Our starting design was a nanobody whose CDR2 and CDR3 loops sat against a mostly helical patch of a Fic family protein from Faecalibacterium. All structures and binding outcomes here were computed, not measured, and residues are numbered sequentially along each chain, not by an antibody scheme.

The target: MEPAEPSCDGAQTDLLSYCTVPRIRQEIAAFLGIKTASYAIRQYVLPLVETSKLKMTIPDRPGSPRQTYYKARVFGQSKITACQSYWTGRLFA

The starting nanobody: QVQLVESGGGLVQAGGSLRLSCAASERTSSIAVMGWFRQAPGKEREFVAAILWDFGRTDYADSVKGRFTISRDNNKNTISLQMNSLKPEDTAVYYCAAAKAVLGRRRPERYQHWGQGTQVTVSS

Predicted structure:
């Protein structure tokens, strides 16, 4: 297994840019320069999936050999939270 | 086969500016990063700056951050290094390099293609 670069934020940002189109595991590993695709996915991709920054094209079968990963539309845009709620004063204004 | 050709080196007074250019003979899908390294006499080759080829994201050595700017020129297969506020310690041979992958881009052994270098001399 290859260790991560000292700048972990850099690797995540690079990967998000690369995945603006869907990418298979082997493409991601090659882009990062990691020989073992499973290591690349576990160390760099899964944290981004867990935080909804990347999505899977086959989410119901995470281990699918045809799985691809792509940048989520919601990154920076769809973080609509309770602050849009009915209680923001628009009702009473 | 990718060939890299640097230009723009020369002699300049401290505080001055130079712009280096590096032309790649072709764009290939296998190139992920281009960068600049430098080597002063008696010293190891050191990282200066890198840019992700398709995305424009940049990385700089601390010693040049804020003074040097790496950029990609309008799909002409060229990167540039704008060097401002030059100091005598910036004197070195500057090398353009290209790598297939983005991790480890500060380490010269991760780069597969190298230019021949261009001399930059900063006089006091």

From CDR2, Leu52 lay against the target's Asp14, and Phe55 covered its Ser17, Tyr18 and Phe31. Arg57 formed a salt bridge with that same aspartate, as did Arg105 of CDR3. Also in CDR3, Val102 and Leu103 made backbone hydrogen bonds to the target's Phe31 and Leu32, with the leucine side chain among its Ala11, Leu32, Ile34 and Tyr44. Each round made replacements in the best nanobody so far, which I'll call the reference.

We began in CDR1 with alanine 32 to phenylalanine, and in its presence predicted binding appeared enhanced. The alanine had made no steady contact, whereas the new ring reached the target's Tyr18 and Phe31, presumably burying aromatic surface that a methyl group could not. This became the reference.

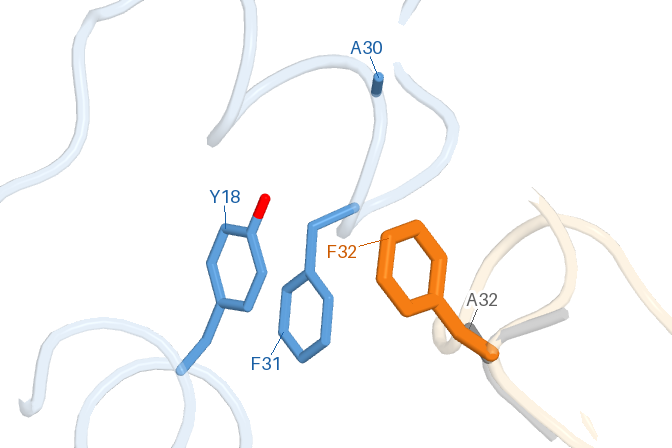
Alanine 32 to phenylalanine, with the old side chain gray, the new one orange, and target Tyr18, Ala30 and Phe31 blue. In every panel, a dashed line is a polar contact in that particular model; only those that persist from model to model count as bonds in the text.

Here's my read on leucine 103 to histidine: probably a large loss in affinity. The leucine had nestled against the target's Leu32, Ile34 and Tyr44, and with histidine no reliable bound arrangement emerged. A flat, polar ring likely suited that greasy spot poorly. The reference stood.

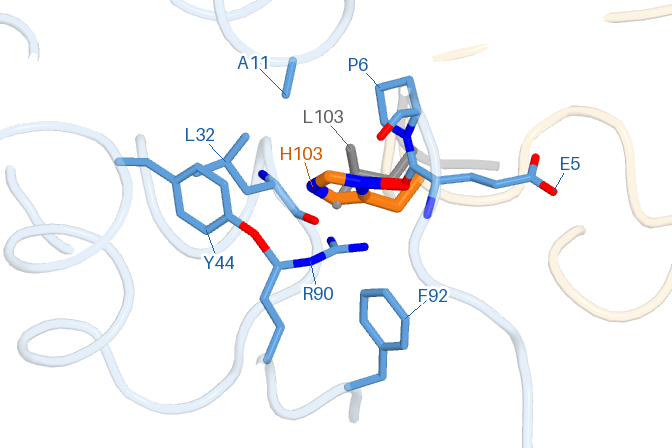
Leucine 103 to histidine, near target Ala11, Leu32 and Tyr44.

The variant with arginine 57 to threonine and valine 102 to proline, modelled against the target, showed a large loss in affinity and was set aside. It could not be placed with confidence. Threonine cannot form the salt bridge to target Asp14, and proline has no backbone NH to offer near target Phe31, so either could have been responsible.

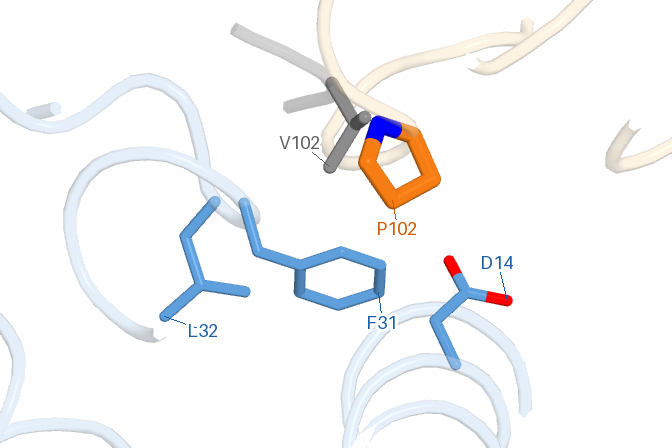
Valine 102 to proline, near target Asp14, Phe31 and Leu32.

Upon replacing arginine 57 with leucine and arginine 107 with tryptophan, the complex was predicted to form about as readily. Leu57 still touched target Thr13 but gave up the salt bridge and a hydrogen bond to target Gly10. Trp107 traded a hydrogen bond to the target's Ala4 for packing along its Pro3, Ala4 and Glu5. Gains and losses may have cancelled, and we kept the reference.

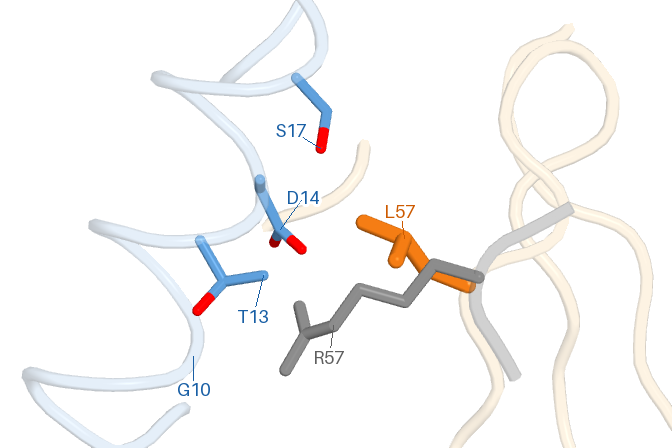
Arginine 57 to leucine, near target Gly10, Thr13, Asp14 and Ser17.

Phenylalanine 32 to lysine rendered the binder less potent in the prediction. Lysine still reached the target's Phe31 but lost Tyr18, suggesting that a flexible, charged chain covered this aromatic pair less well. Phenylalanine stayed.

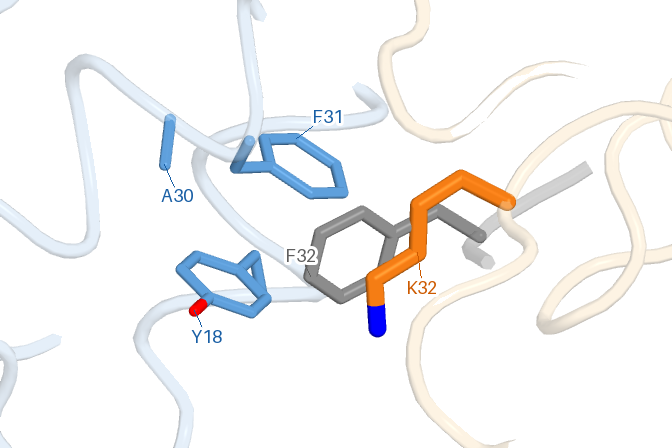
Phenylalanine 32 to lysine, near target Tyr18, Ala30 and Phe31.

The valine 102 to lysine variant was one to drop, expected to bind far worse. Valine had fitted against the target's Phe31 and Leu32, while lysine yielded no trustworthy complex. There was probably little room for a long, charged side chain so close to the paired backbones.

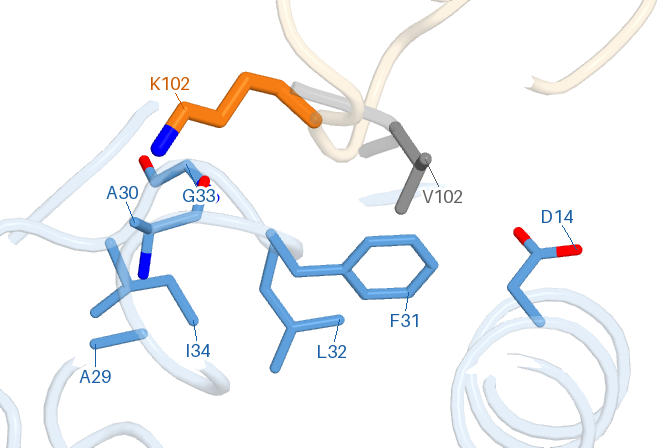
Valine 102 to lysine, laid onto the earlier pose near target Asp14, Phe31 and Leu32.

In the presence of phenylalanine 55 to leucine, predicted binding appeared essentially unaffected. Leucine met the same target residues, Ser17, Tyr18 and Phe31, so hydrophobic bulk seemed sufficient here without a ring. With nothing gained, the reference kept Phe55.

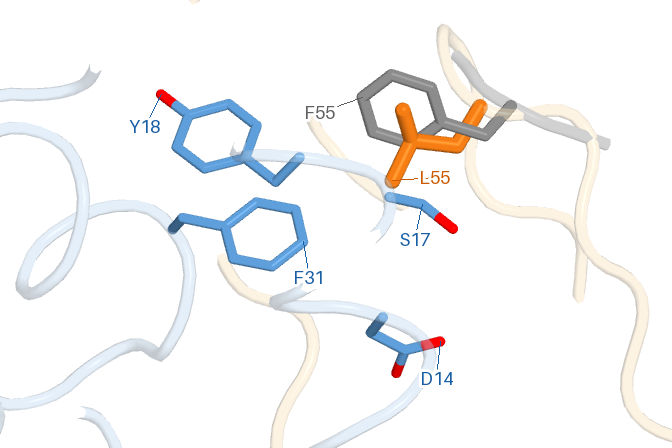
Phenylalanine 55 to leucine, near target Ser17, Tyr18 and Phe31.

My read on phenylalanine 55 to tyrosine with leucine 103 to tryptophan: probably a steep loss in affinity. No dependable pose was found, and neither was kept. Tyrosine brought a hydroxyl toward the target's aromatic patch, and tryptophan may have overfilled the leucine's niche, but the pair could not separate those explanations.

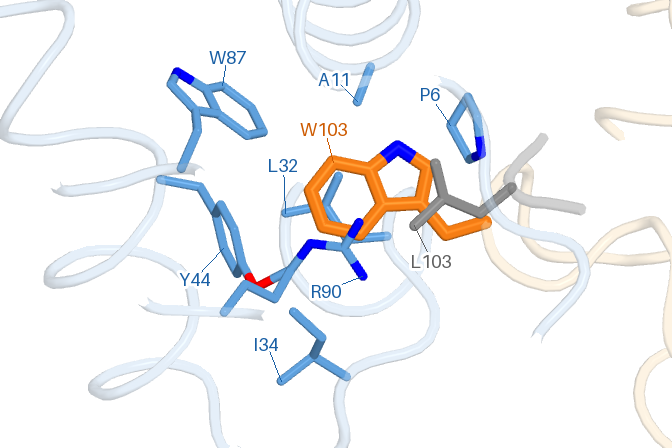
Leucine 103 to tryptophan, near target Ala11, Leu32, Ile34 and Tyr44.

The variant combining phenylalanine 32 to tyrosine and arginine 57 to lysine showed a large computed loss in affinity, and we discarded it. Both replacements were conservative, preserving the ring that had met target Tyr18 and the charge that had met target Asp14. Yet the binder found no convincing position, leaving no contacts to explain why.

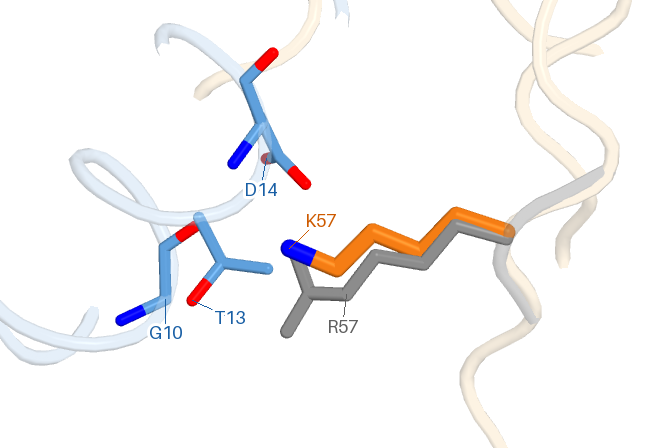
Arginine 57 to lysine, laid onto the earlier pose near target Gly10, Thr13 and Asp14.

Upon changing lysine 100 to glutamate and alanine 101 to glycine, the modelled complex formed more readily. Before and after, these CDR3 positions only grazed the target's stretch from Ala30 to Gly33, although the binder's Arg57 picked up packing against target Gly10. Altered charge or loop flexibility might have helped, but the contacts did not settle it. Both went into the new reference.

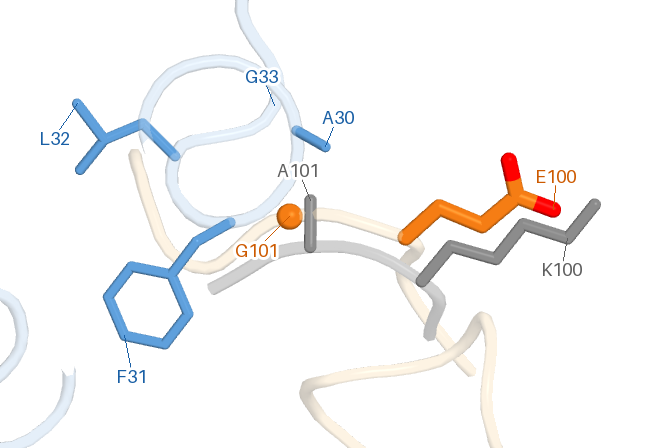
Lysine 100 to glutamate and alanine 101 to glycine, beside target Ala30 through Gly33.

Leucine 52 to tyrosine, together with valine 102 to isoleucine, rendered the binder far less potent by prediction. Tyr52 still lay on target Asp14, and Ile102 added contacts with target Ala11 and Asp14. However, the binder's Arg105 lost its salt bridge and its Arg57 left target Thr13. The extra bulk may have crowded the aspartate's surroundings, and the reference held.

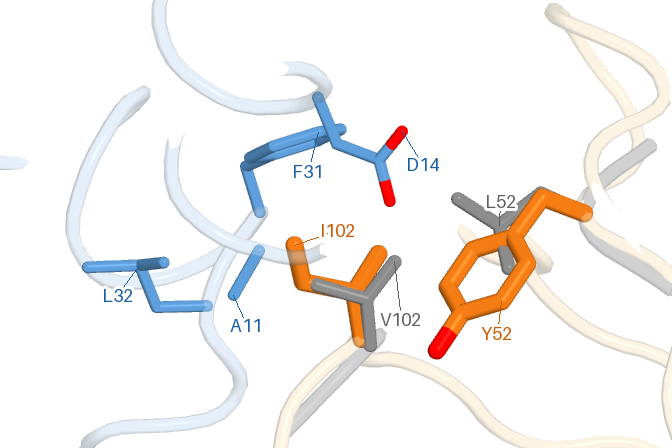
Leucine 52 to tyrosine and valine 102 to isoleucine, with the old binder laid onto the new pose near target Ala11, Asp14, Phe31 and Leu32.

The variant with phenylalanine 55 to isoleucine and leucine 103 to asparagine was a drop, predicted to bind worse. Ile55 kept the old contacts and added target Asp14. Asn103 touched only target Leu32, losing Ile34, Tyr44 and the backbone hydrogen bond, while the binder's Arg57 shifted toward target Ser17. I suspect the small, polar asparagine, though it was not tested alone.

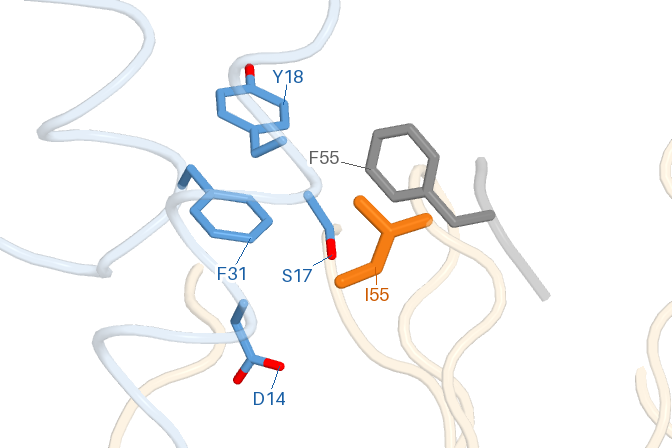
Phenylalanine 55 to isoleucine, near target Asp14, Ser17, Tyr18 and Phe31.

With arginine 57 to serine, computed binding appeared diminished. Serine hydrogen-bonded to the target's Asp14, but gave up the salt bridge and the reach to its Gly10 and Thr13. Unlike the earlier leucine variant, this one perhaps had too little packing to compensate. Arginine stayed.

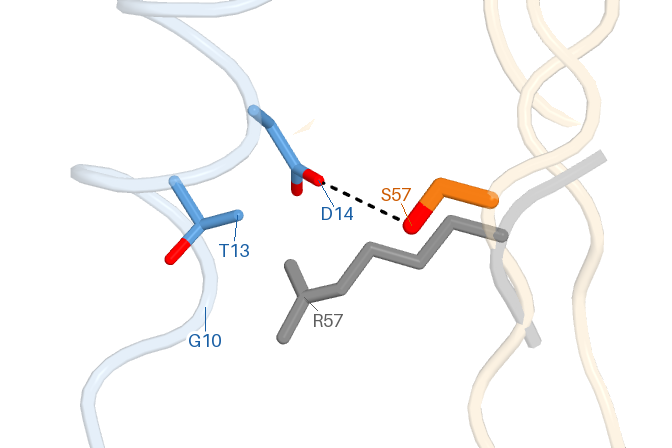
Arginine 57 to serine, near target Gly10, Thr13 and Asp14.

As I read arginine 57 to phenylalanine with leucine 103 to tryptophan, it was probably a major loss in affinity. The pair removed a partner for target Asp14 and put a bulky ring beside target Leu32, and no credible complex resulted. Both tryptophan 103 variants had now behaved this way, though each had a second replacement. The reference was unchanged.

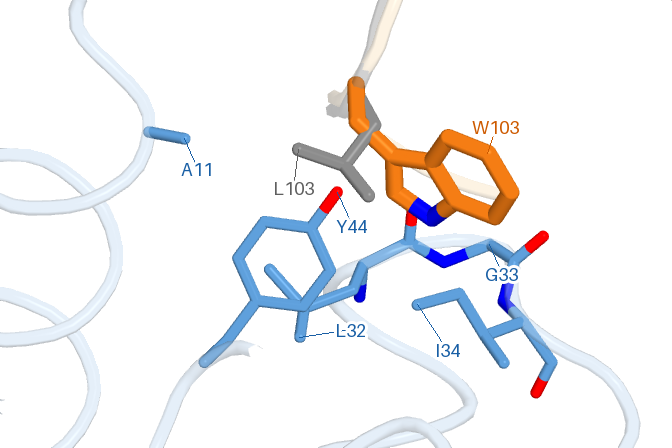
Leucine 103 to tryptophan, laid onto the earlier pose near target Leu32, Ile34 and Tyr44.

The variant with glycine 101 back to alanine and arginine 106 to asparagine, modelled against the target, gained affinity and became the reference. Position 101 still only brushed target Ala30 through Gly33, and position 106 had no steady contact in either form, so the contacts left the gain unexplained. Evidently glycine was not required.

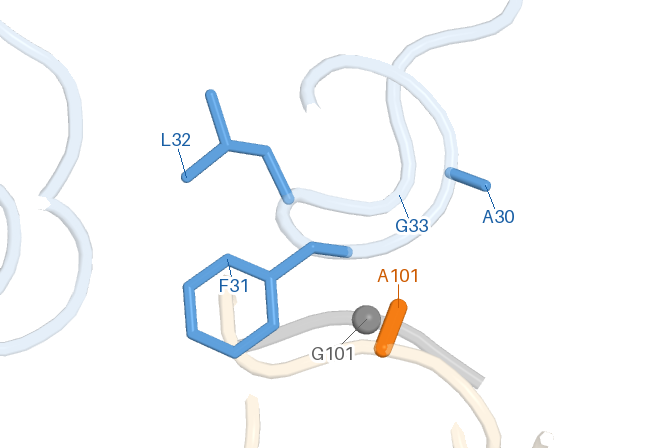
Glycine 101 to alanine, beside target Ala30 through Gly33.

Upon replacing phenylalanine 32 with alanine and asparagine 106 with threonine, the complex was predicted to form far less readily. Packing on target Tyr18 and Phe31 vanished, while position 106 remained out of steady contact. Given the opening round, the missing ring was the likelier cause. We kept neither.

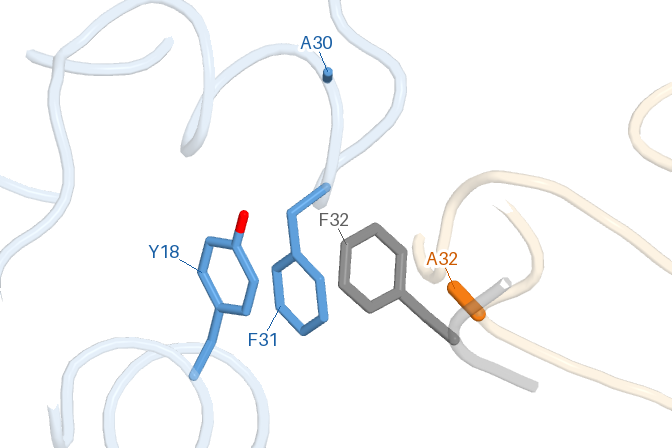
Phenylalanine 32 to alanine, near target Tyr18, Ala30 and Phe31.

Phenylalanine 32 to lysine with alanine 101 to glycine left the binder less potent in the model, so the reference remained. Lysine again held target Phe31 without Tyr18, echoing its solo round. Gly101 skimmed the surface as alanine had, and the binder's Leu52 lost touch with target Asp14.

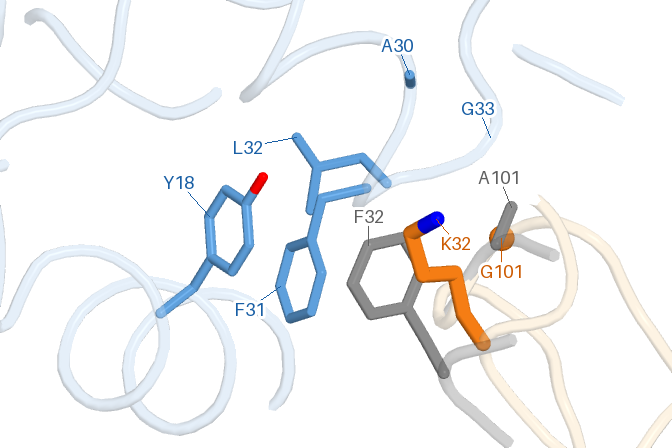
Phenylalanine 32 to lysine and alanine 101 to glycine, near target Tyr18 and Ala30 through Gly33.

The best design overall therefore carried alanine 32 to phenylalanine, lysine 100 to glutamate and arginine 106 to asparagine. It was predicted to bind far better than the start, with moderate confidence in its interface.

Its sequence: QVQLVESGGGLVQAGGSLRLSCAASERTSSIFVMGWFRQAPGKEREFVAAILWDFGRTDYADSVKGRFTISRDNNKNTISLQMNSLKPEDTAVYYCAAAEAVLGRNRPERYQHWGQGTQVTVSS

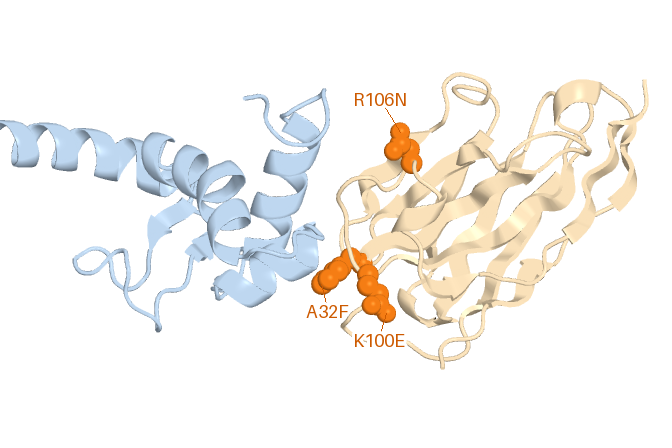
The whole final complex, with the target pale blue, the binder pale orange, and side chains that differ from the start as orange spheres.

So what did this target want? The predictions favored hydrophobic cover for its Tyr18 and Phe31, from phenylalanine at binder position 32 and phenylalanine or leucine at 55. They favored compact, nonpolar Val102 and Leu103, hydrogen-bonded through the backbone to target Phe31 and Leu32, with the leucine reaching target Ile34 and Tyr44. Around target Asp14, they favored the binder's Leu52, Arg57 and Arg105, although leucine at 57 was tolerated alongside Trp107. The binder's Glu100 and Asn106 came with predicted gains, but were never tested singly.

The predictions argued against alanine or lysine at binder position 32, serine at 57, lysine at 102 and histidine at 103. Paired replacements also counselled caution with proline at 102, asparagine at 103, and added bulk at 52, 102 or 103.